# Mutating a nanobody against a DUF6881 domain protein

The target is a DUF6881 domain-containing protein from Paenibacillaceae, possibly one domain of it: MEYLRCKWIHDLVNEPTIIILEIDENRFETRKIEIFRDGKFGIAAPNLEYMNTRLGEVPLPEMEEIARDEQFKVQIISSQEFNEIWRDKIQLFIRFLKD

The starting binder is a 122-residue nanobody (VHH): EVQLQASGGGLVQAGGSLRLSCAASGSNFRILAMAWYRQSPGKERELVAKSAAGRTEYADSVKGRFTISNDAAKNTVDLQMNSLKPEDTAVYYCNAIYSLSKSMNVGIKDVWGQGTQVTVSS

Predicted starting complex, target first:
């Protein structure tokens, strides 16, 4: 598993600006967090989609290819950093379901 | 914004063949998957065939008779339908799943074509 934090630089109103990813050894996305300009978030995992966030169905390109795109600033993060964010968002999502 | 244009439907006798075609157009997008669905009156829309990442998936009812193919350079997907049966009569819809970026899987959305009627007479 590899964990990435990506800033997506754009002027679109309703698209995320931060994407936080877990990818497997074949570079398929397995968990995903999207953070929007207004602070709302979406999450995705196998059989889970919240706020229209979806896992990609194709492998993620290699880091060198992503780095060539000026719209993206991507860094590798730890599994601990990813899981802390994921836990916080899952707890908020569970509260949403109870409403 | 991505738009889909489908063509190739019509009336054909049982045992015949048809080829459906679907083209995606727009700016600043990358196709992640393309698929064909169908819907008969009174029934839910069902997957017929899907192409994603070089892999294909078919409904059991069409395996061996239908072939999906895509051209990534033209953003098109075709459905070759052979040995058609009256049960294949439906409106056929193309569907695409796309990313708003050519470099990342971001802003993932899906879009539907307007559908094309396929009628198979006995």
């Amino acid at each position: 598993m590899e964990y990435l934090r990506c800033k997506w630089i754009h002027d679109l109103v309703n698209e995320p600006t931060i994407i936080i990813l877990e990818i497997d050894e074949n570079r398929f996305e397995t968990r995903k967090i999207e953070i929007f300009r207004d602070g709302k978030f979406g999450i995705a995992a196998p059989n889970l989609e919240y706020m229209n966030t979806r896992l990609g169905e194709v492998p993620l390109p290699e880091m060198e290819e992503i780095a060539r795109d000026e719209q993206f600033k991507v860094q590798i993060i730890s599994s601990q950093e990813f899981n802390e964010i994921w836990r916080d968002k899952i707890q908020l999502f569970i509260r949403f379901l109870k409403d | 914004e991505v738009q889909l244009q489908a063509s190739g439907g019509g009336l054909v006798q049982a045992g015949g063949s048809l080829r459906l075609s679907c083209a995606a157009s727009g700016s600043n997008f990358r196709i992640l998957a393309m698929a064909w669905y169908r819907q008969s009156p009174g029934k839910e829309r069902e997957l017929v065939a899907k192409s994603a990442a070089g892999r294909t998936e078919y409904a059991d009812s069409v395996k061996g008779r239908f072939t999906i193919s895509n051209d990534a350079a033209k953003n098109t997907v075709d459905l070759q339908m052979n040995s058609l049966k009256p049960e294949d009569t439906a409106v056929y819809y193309c569907n695409a799943i796309y990313s708003l970026s050519k470099s990342m899987n971001v802003g993932i959305k899906d879009v539907w074509g307007q559908g094309t009627q396929v009628t198979v007479s006995s």

The site combines nonpolar target residues (C6, W8, I19, L21, L60, I66, F72), charged ones (E15, E29, K32, D69) and a loop running from R54 to P61. The nanobody meets it mainly through its third binding loop, CDR3, with CDR1 and CDR2 beside the target loop. Residues are numbered sequentially along each chain, not by an antibody scheme.

None of these binders has been made or tested, so all structures and binding effects are predictions. Each mutant is built from the best design so far and compared with it.

## 1. I97→K and L100→F

In CDR3, I97 only grazes target E57, while L100 rests against target W8 and E15. Together the mutations are predicted to be strongly deleterious, and the starting design stays. The mutant cannot be placed reliably on the target, so there are no contacts to interpret and neither mutation can be singled out.

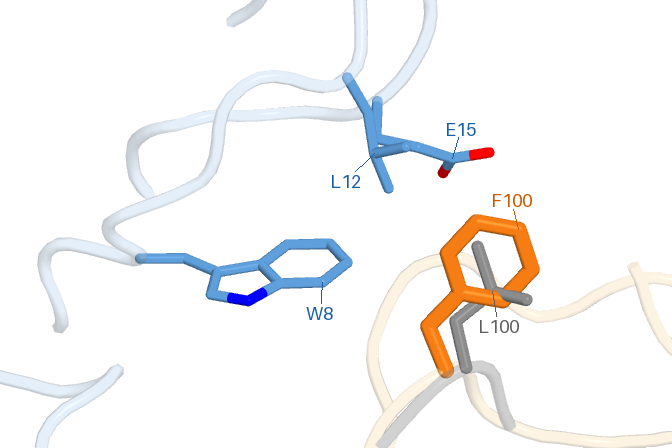
L100→F near target W8, L12 and E15, with the old side chain gray, the new one orange and target residues blue. The close-ups each come from a single predicted structure, whose polar contacts are dashed; the text counts only contacts that most of the models share.

## 2. S101→R and K109→R

Binder S101 touches target F72, and binder K109 forms a salt bridge with target E15. This pair is predicted to be beneficial, and both mutations are carried forward.

R101 lies against target W8, Q71 and F72 and hydrogen-bonds to Q71, while R109 keeps the salt bridge. Binder R30 gains contact with target P61, and binder N105 loses its hydrogen bond to the target V58 backbone. Arginine's longer reach at 101 plausibly helps, although the two mutations cannot be separated.

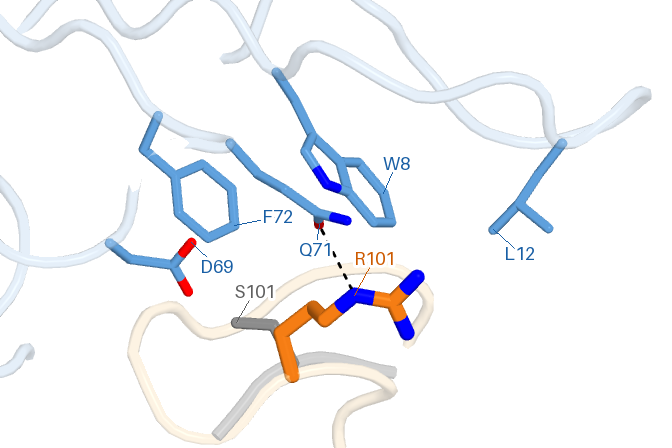
S101→R beside target W8, D69, Q71 and F72.

## 3. M104→F

Binder M104 sits in a hydrophobic pocket formed by target C6, I19, L60, I66 and F72. The predicted effect is neutral, so methionine stays. F104 touches the same residues and also target L21, while binder R30 leaves target P61. The pocket appears to have room for a ring without rewarding it.

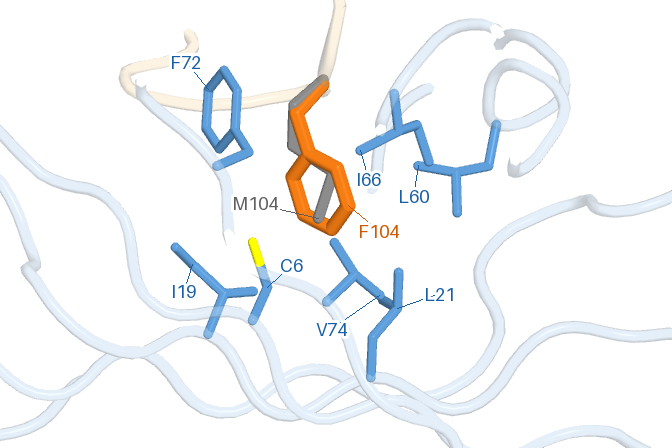
M104→F among target C6, I19, L21, L60, I66 and F72.

## 4. S103→F

Binder S103 hydrogen-bonds to target D69 and lies against D69 and F72. Phenylalanine is predicted to be deleterious and is dropped. Its ring contacts target P61 and E65 instead, which apparently does not make up for the serine's interactions in this design.

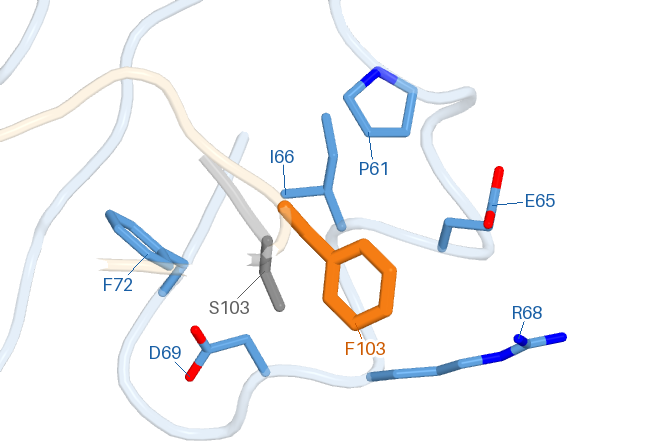
S103→F with target P61, E65, D69 and F72.

## 5. E57→S and M104→F

The binder's own E57, in CDR2, has no lasting contact with the target, while M104 occupies the hydrophobic pocket. The combination is predicted to be neutral and is not kept. S57 also makes no stable contact, and F104 again adds target L21. Since M104→F alone is neutral, binder position 57 seems to matter little.

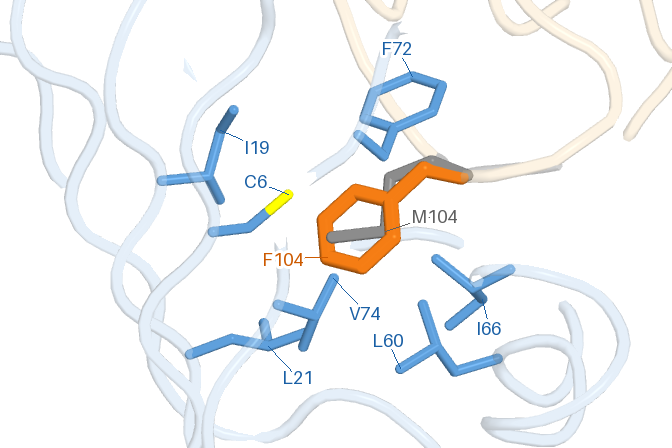
M104→F with target C6, I19, L21, L60, I66 and F72.

## 6. R30→I

R30, in CDR1, leans on target P61. Its replacement is predicted to be deleterious, and arginine remains. I30 finds no lasting partner, although binder N105 recovers its bond to the target V58 backbone. The shorter, branched side chain may be poorly shaped for this edge of the site.

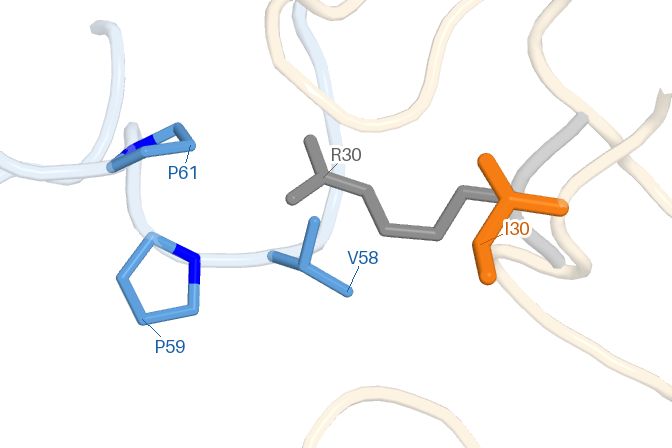
R30→I near target V58, P59 and P61.

## 7. G107→P

G107, in CDR3, brushes target W8, E15 and E34. Here the prediction is strongly deleterious, and glycine is retained. No dependable bound arrangement emerges. Proline adds bulk, restricts the backbone and removes its amide hydrogen, any of which could disturb a loop whose neighboring residues grip the target.

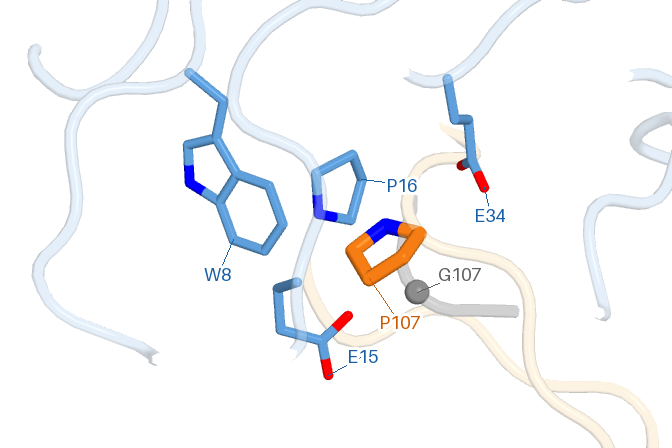
G107→P near target W8, E15, P16 and E34.

## 8. R101→K

Binder R101 contacts target W8, Q71 and F72, with a hydrogen bond to Q71. The swap is predicted to be neutral, so arginine stays. K101 preserves that bond and the aromatic contacts, and forms a salt bridge with target D69. Either long, positive side chain seems able to lie along the rings and reach a polar partner.

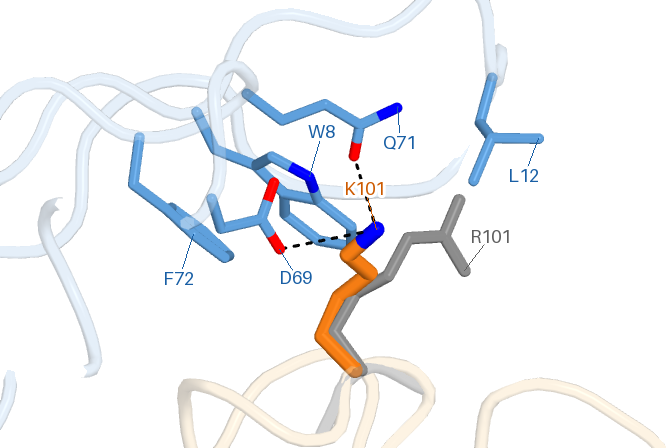
R101→K beside target W8, D69, Q71 and F72.

## 9. N105→R and I108→W

Binder N105 hydrogen-bonds to target E29, lies against E29 and G56, and makes a backbone hydrogen bond with target K32. Binder I108 rests on target R54. The double mutant is predicted to be strongly deleterious and is discarded. Its position on the target is uncertain. Larger side chains may crowd this stretch of CDR3, but either mutation could be responsible.

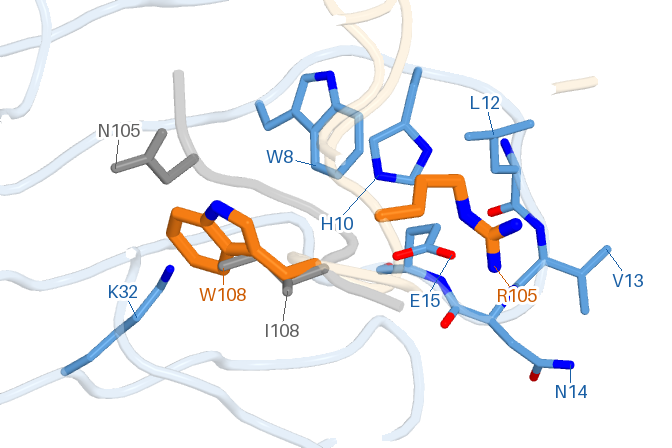
N105→R and I108→W, overlaid on the earlier design's pose, with target W8, H10, L12, E15 and K32.

## 10. L32→N

L32, in CDR1, makes a nonpolar contact with target V58. This mutation is predicted to be strongly beneficial, and the mutant becomes the best design so far.

N32 lies against target E57 and hydrogen-bonds to its backbone. Binder N105 regains its bond to the target V58 backbone, and binder R30 moves from target P61 to V58 and the P59 backbone. The likely lesson is that this loop offers backbone groups that a small amide can pair with and leucine cannot.

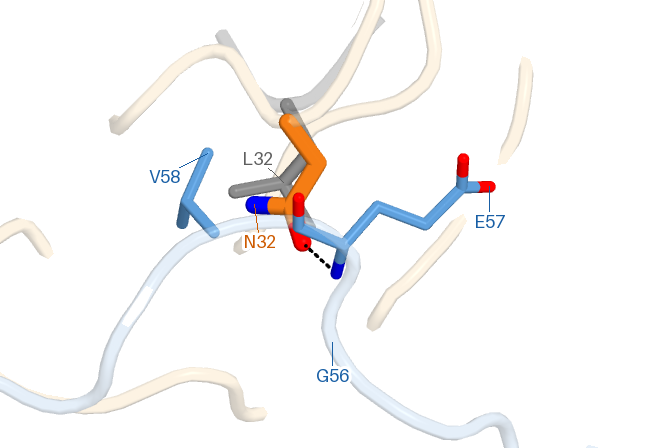
L32→N beside target G56, E57 and V58.

## 11. R30→Y and S103→E

Binder R30 now touches target V58 and hydrogen-bonds to the P59 backbone, while binder S103 engages target D69 and F72. These mutations are predicted to be neutral together, and neither is kept.

Y30 has no stable contact. E103 touches target E65, I66, D69 and F72, bringing its negative charge close to that of D69. New contacts elsewhere, including a salt bridge from binder R101 to D69, may offset these apparent costs.

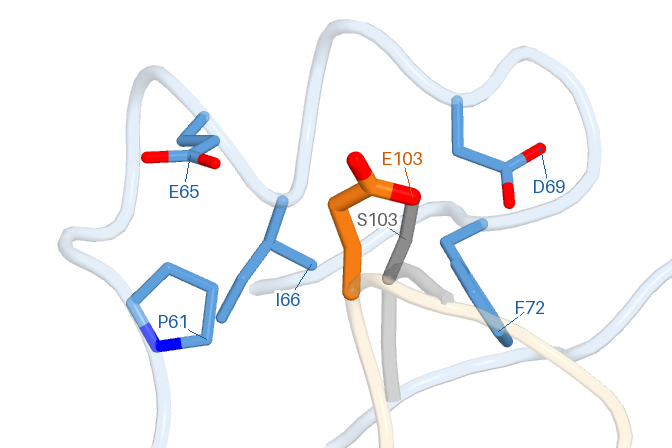
S103→E near target E65, I66, D69 and F72.

## 12. N32→F and K102→W

Binder N32 hydrogen-bonds to the target E57 backbone, while K102, in CDR3, just reaches target P61. A strongly deleterious effect is predicted, and both mutations are dropped.

F32 spreads over target G56, E57 and V58, and W102 meets target P61 and E65. The hydrogen bond at 32 disappears, as do the contacts of binder R30 with target V58 and P59 and of binder A53 with target F28. This fits a preference for a polar residue at 32, though W102 may share the blame.

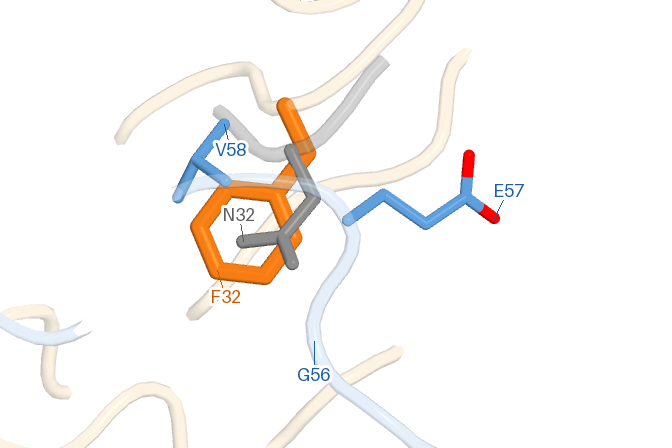
N32→F beside target G56, E57 and V58.

## 13. I31→M and A33→H

In CDR1, I31 grazes target V58 and A33 grazes target E57. The pair is predicted to be deleterious and is not carried forward. M31 stays marginal, H33 hydrogen-bonds to target E57, and binder A53 loses contact with target V58. Added bulk may shift the fit against the loop, but the contacts give no clear explanation.

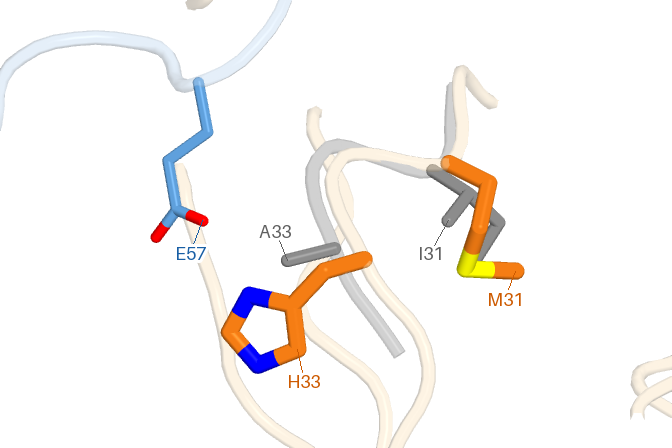
A33→H and I31→M, with target E57.

## 14. E57→Y and M104→L

Binder E57 still has no regular partner, and M104 contacts target C6, L60, I66 and F72. The outcome is predicted to be neutral, leaving the best design so far unchanged. Y57 does not engage the target, and L104 reproduces methionine's contacts. As with phenylalanine, the pocket seems to accept another sizable hydrophobic side chain.

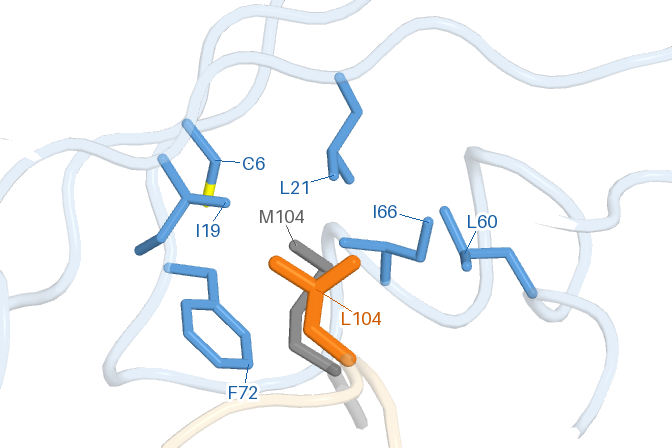
M104→L among target C6, L60, I66 and F72.

## 15. S103→Y

Binder S103 sits against target D69 and F72, hydrogen-bonded to D69. Tyrosine is predicted to be neutral here, and serine stays.

Y103 contacts target E65 and R68 instead, while binder R101 gains a salt bridge with D69. The serine's hydrogen bond therefore looks dispensable. Tyrosine's hydroxyl may suit these polar surroundings better than phenylalanine's bare ring, but the two come from different parent designs.

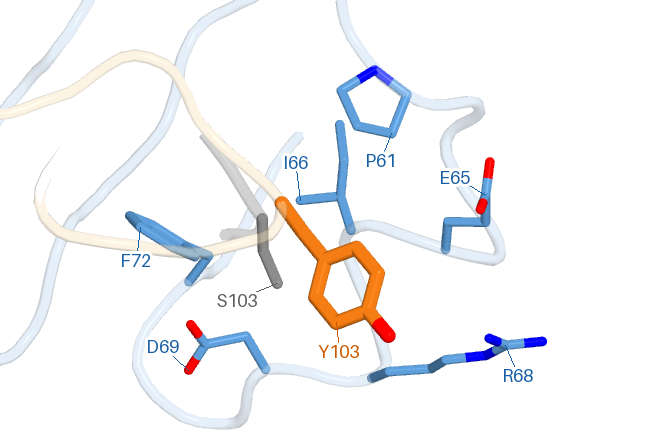
S103→Y with target E65, R68, D69 and F72.

## 16. N105→Y and V106→Y

Binder N105 hydrogen-bonds with target E29, K32 and the V58 backbone, and V106 nestles against target W8, I19 and F72. This mutant is predicted to be strongly deleterious and is set aside. No trustworthy complex is obtained. The tyrosines may be too large for these closely surrounded positions, though their separate effects are unknown.

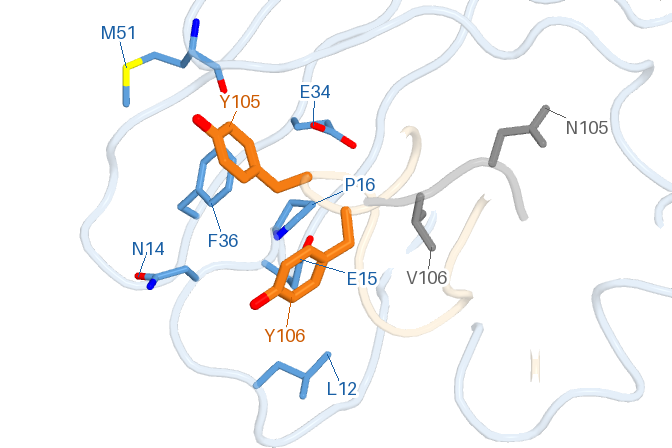
N105→Y and V106→Y, overlaid on the earlier design's pose, with target L12, E15, E34, F36 and M51.

## 17. R109→H

Binder R109 forms a salt bridge with target E15. The prediction for histidine is deleterious, so arginine remains. H109 makes only a hydrogen bond to E15, and binder D110 loses its salt bridge with target R54. A shorter, mostly uncharged side chain probably serves this glutamate less well.

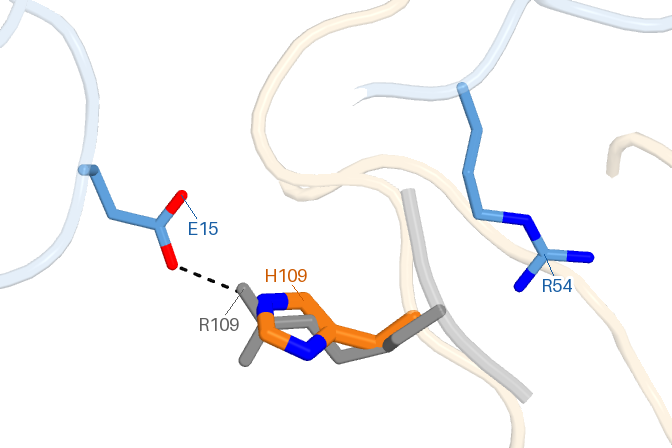
R109→H near target E15 and R54.

## 18. L100→G

Binder L100 rests against target E15. Removing its side chain is predicted to be deleterious, and leucine is kept. G100 has no lasting contact, binder S103 leaves target F72, and the salt bridge from binder D110 to target R54 is lost. Losses this far apart suggest that glycine loosens CDR3.

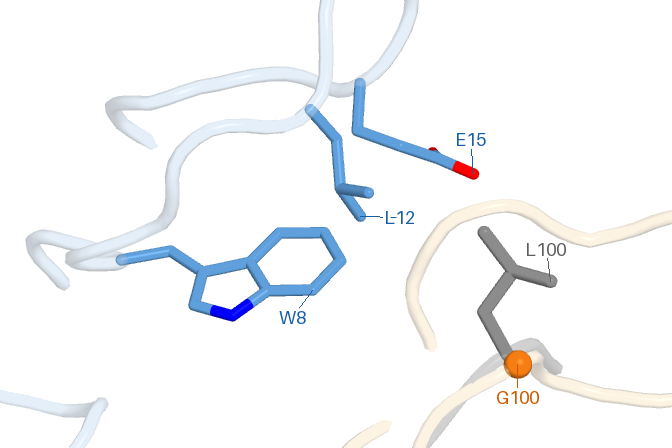
L100→G near target W8, L12 and E15.

## The final design and what the target favors

The best design overall is mutant 10, which carries L32→N, S101→R and K109→R. It is predicted to bind far better than the starting nanobody, with a confidently modelled interface.

Its sequence is: EVQLQASGGGLVQAGGSLRLSCAASGSNFRINAMAWYRQSPGKERELVAKSAAGRTEYADSVKGRFTISNDAAKNTVDLQMNSLKPEDTAVYYCNAIYSLRKSMNVGIRDVWGQGTQVTVSS

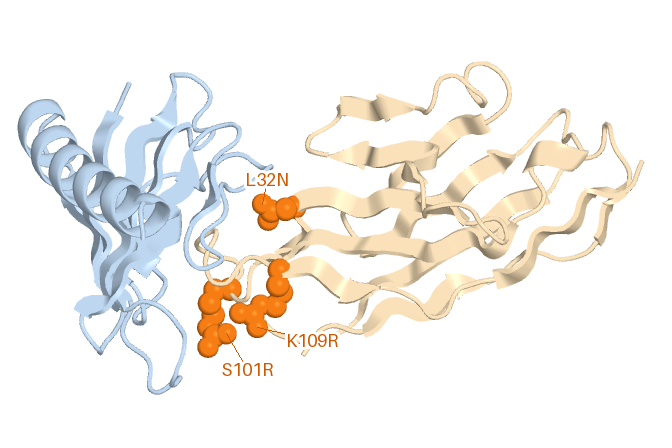
The whole final complex, with the target pale blue, the binder pale orange and side chains that differ from the start as orange spheres.

The predictions favor a hydrophobic core in CDR3. Methionine, leucine or phenylalanine suits binder position 104, in the pocket of target C6, L60, I66 and F72. Binder V106 sits beside it against target W8, I19 and F72, and leucine is preferred to glycine at 100.

Around that core, they favor polar partners. The clearest single gain is asparagine at binder position 32, bonded to the target E57 backbone. Binder N105 links target E29, K32 and V58, though it is never mutated alone. Arginine or lysine suits position 101, and a positive charge suits 109, opposite target E15. The final design also pairs binder K50 with target E57 and binder D110 with target R54, neither tested by mutation.

Binder position 57 appears tolerant, while results at 30 and 103 are mixed, with I30 and F103 each unfavorable. The predictions argue against proline at 107, histidine at 109 and, on evidence from double mutants only, added bulk at 31–33 or at 105, 106 and 108. Touching more of the target does not by itself improve predicted binding.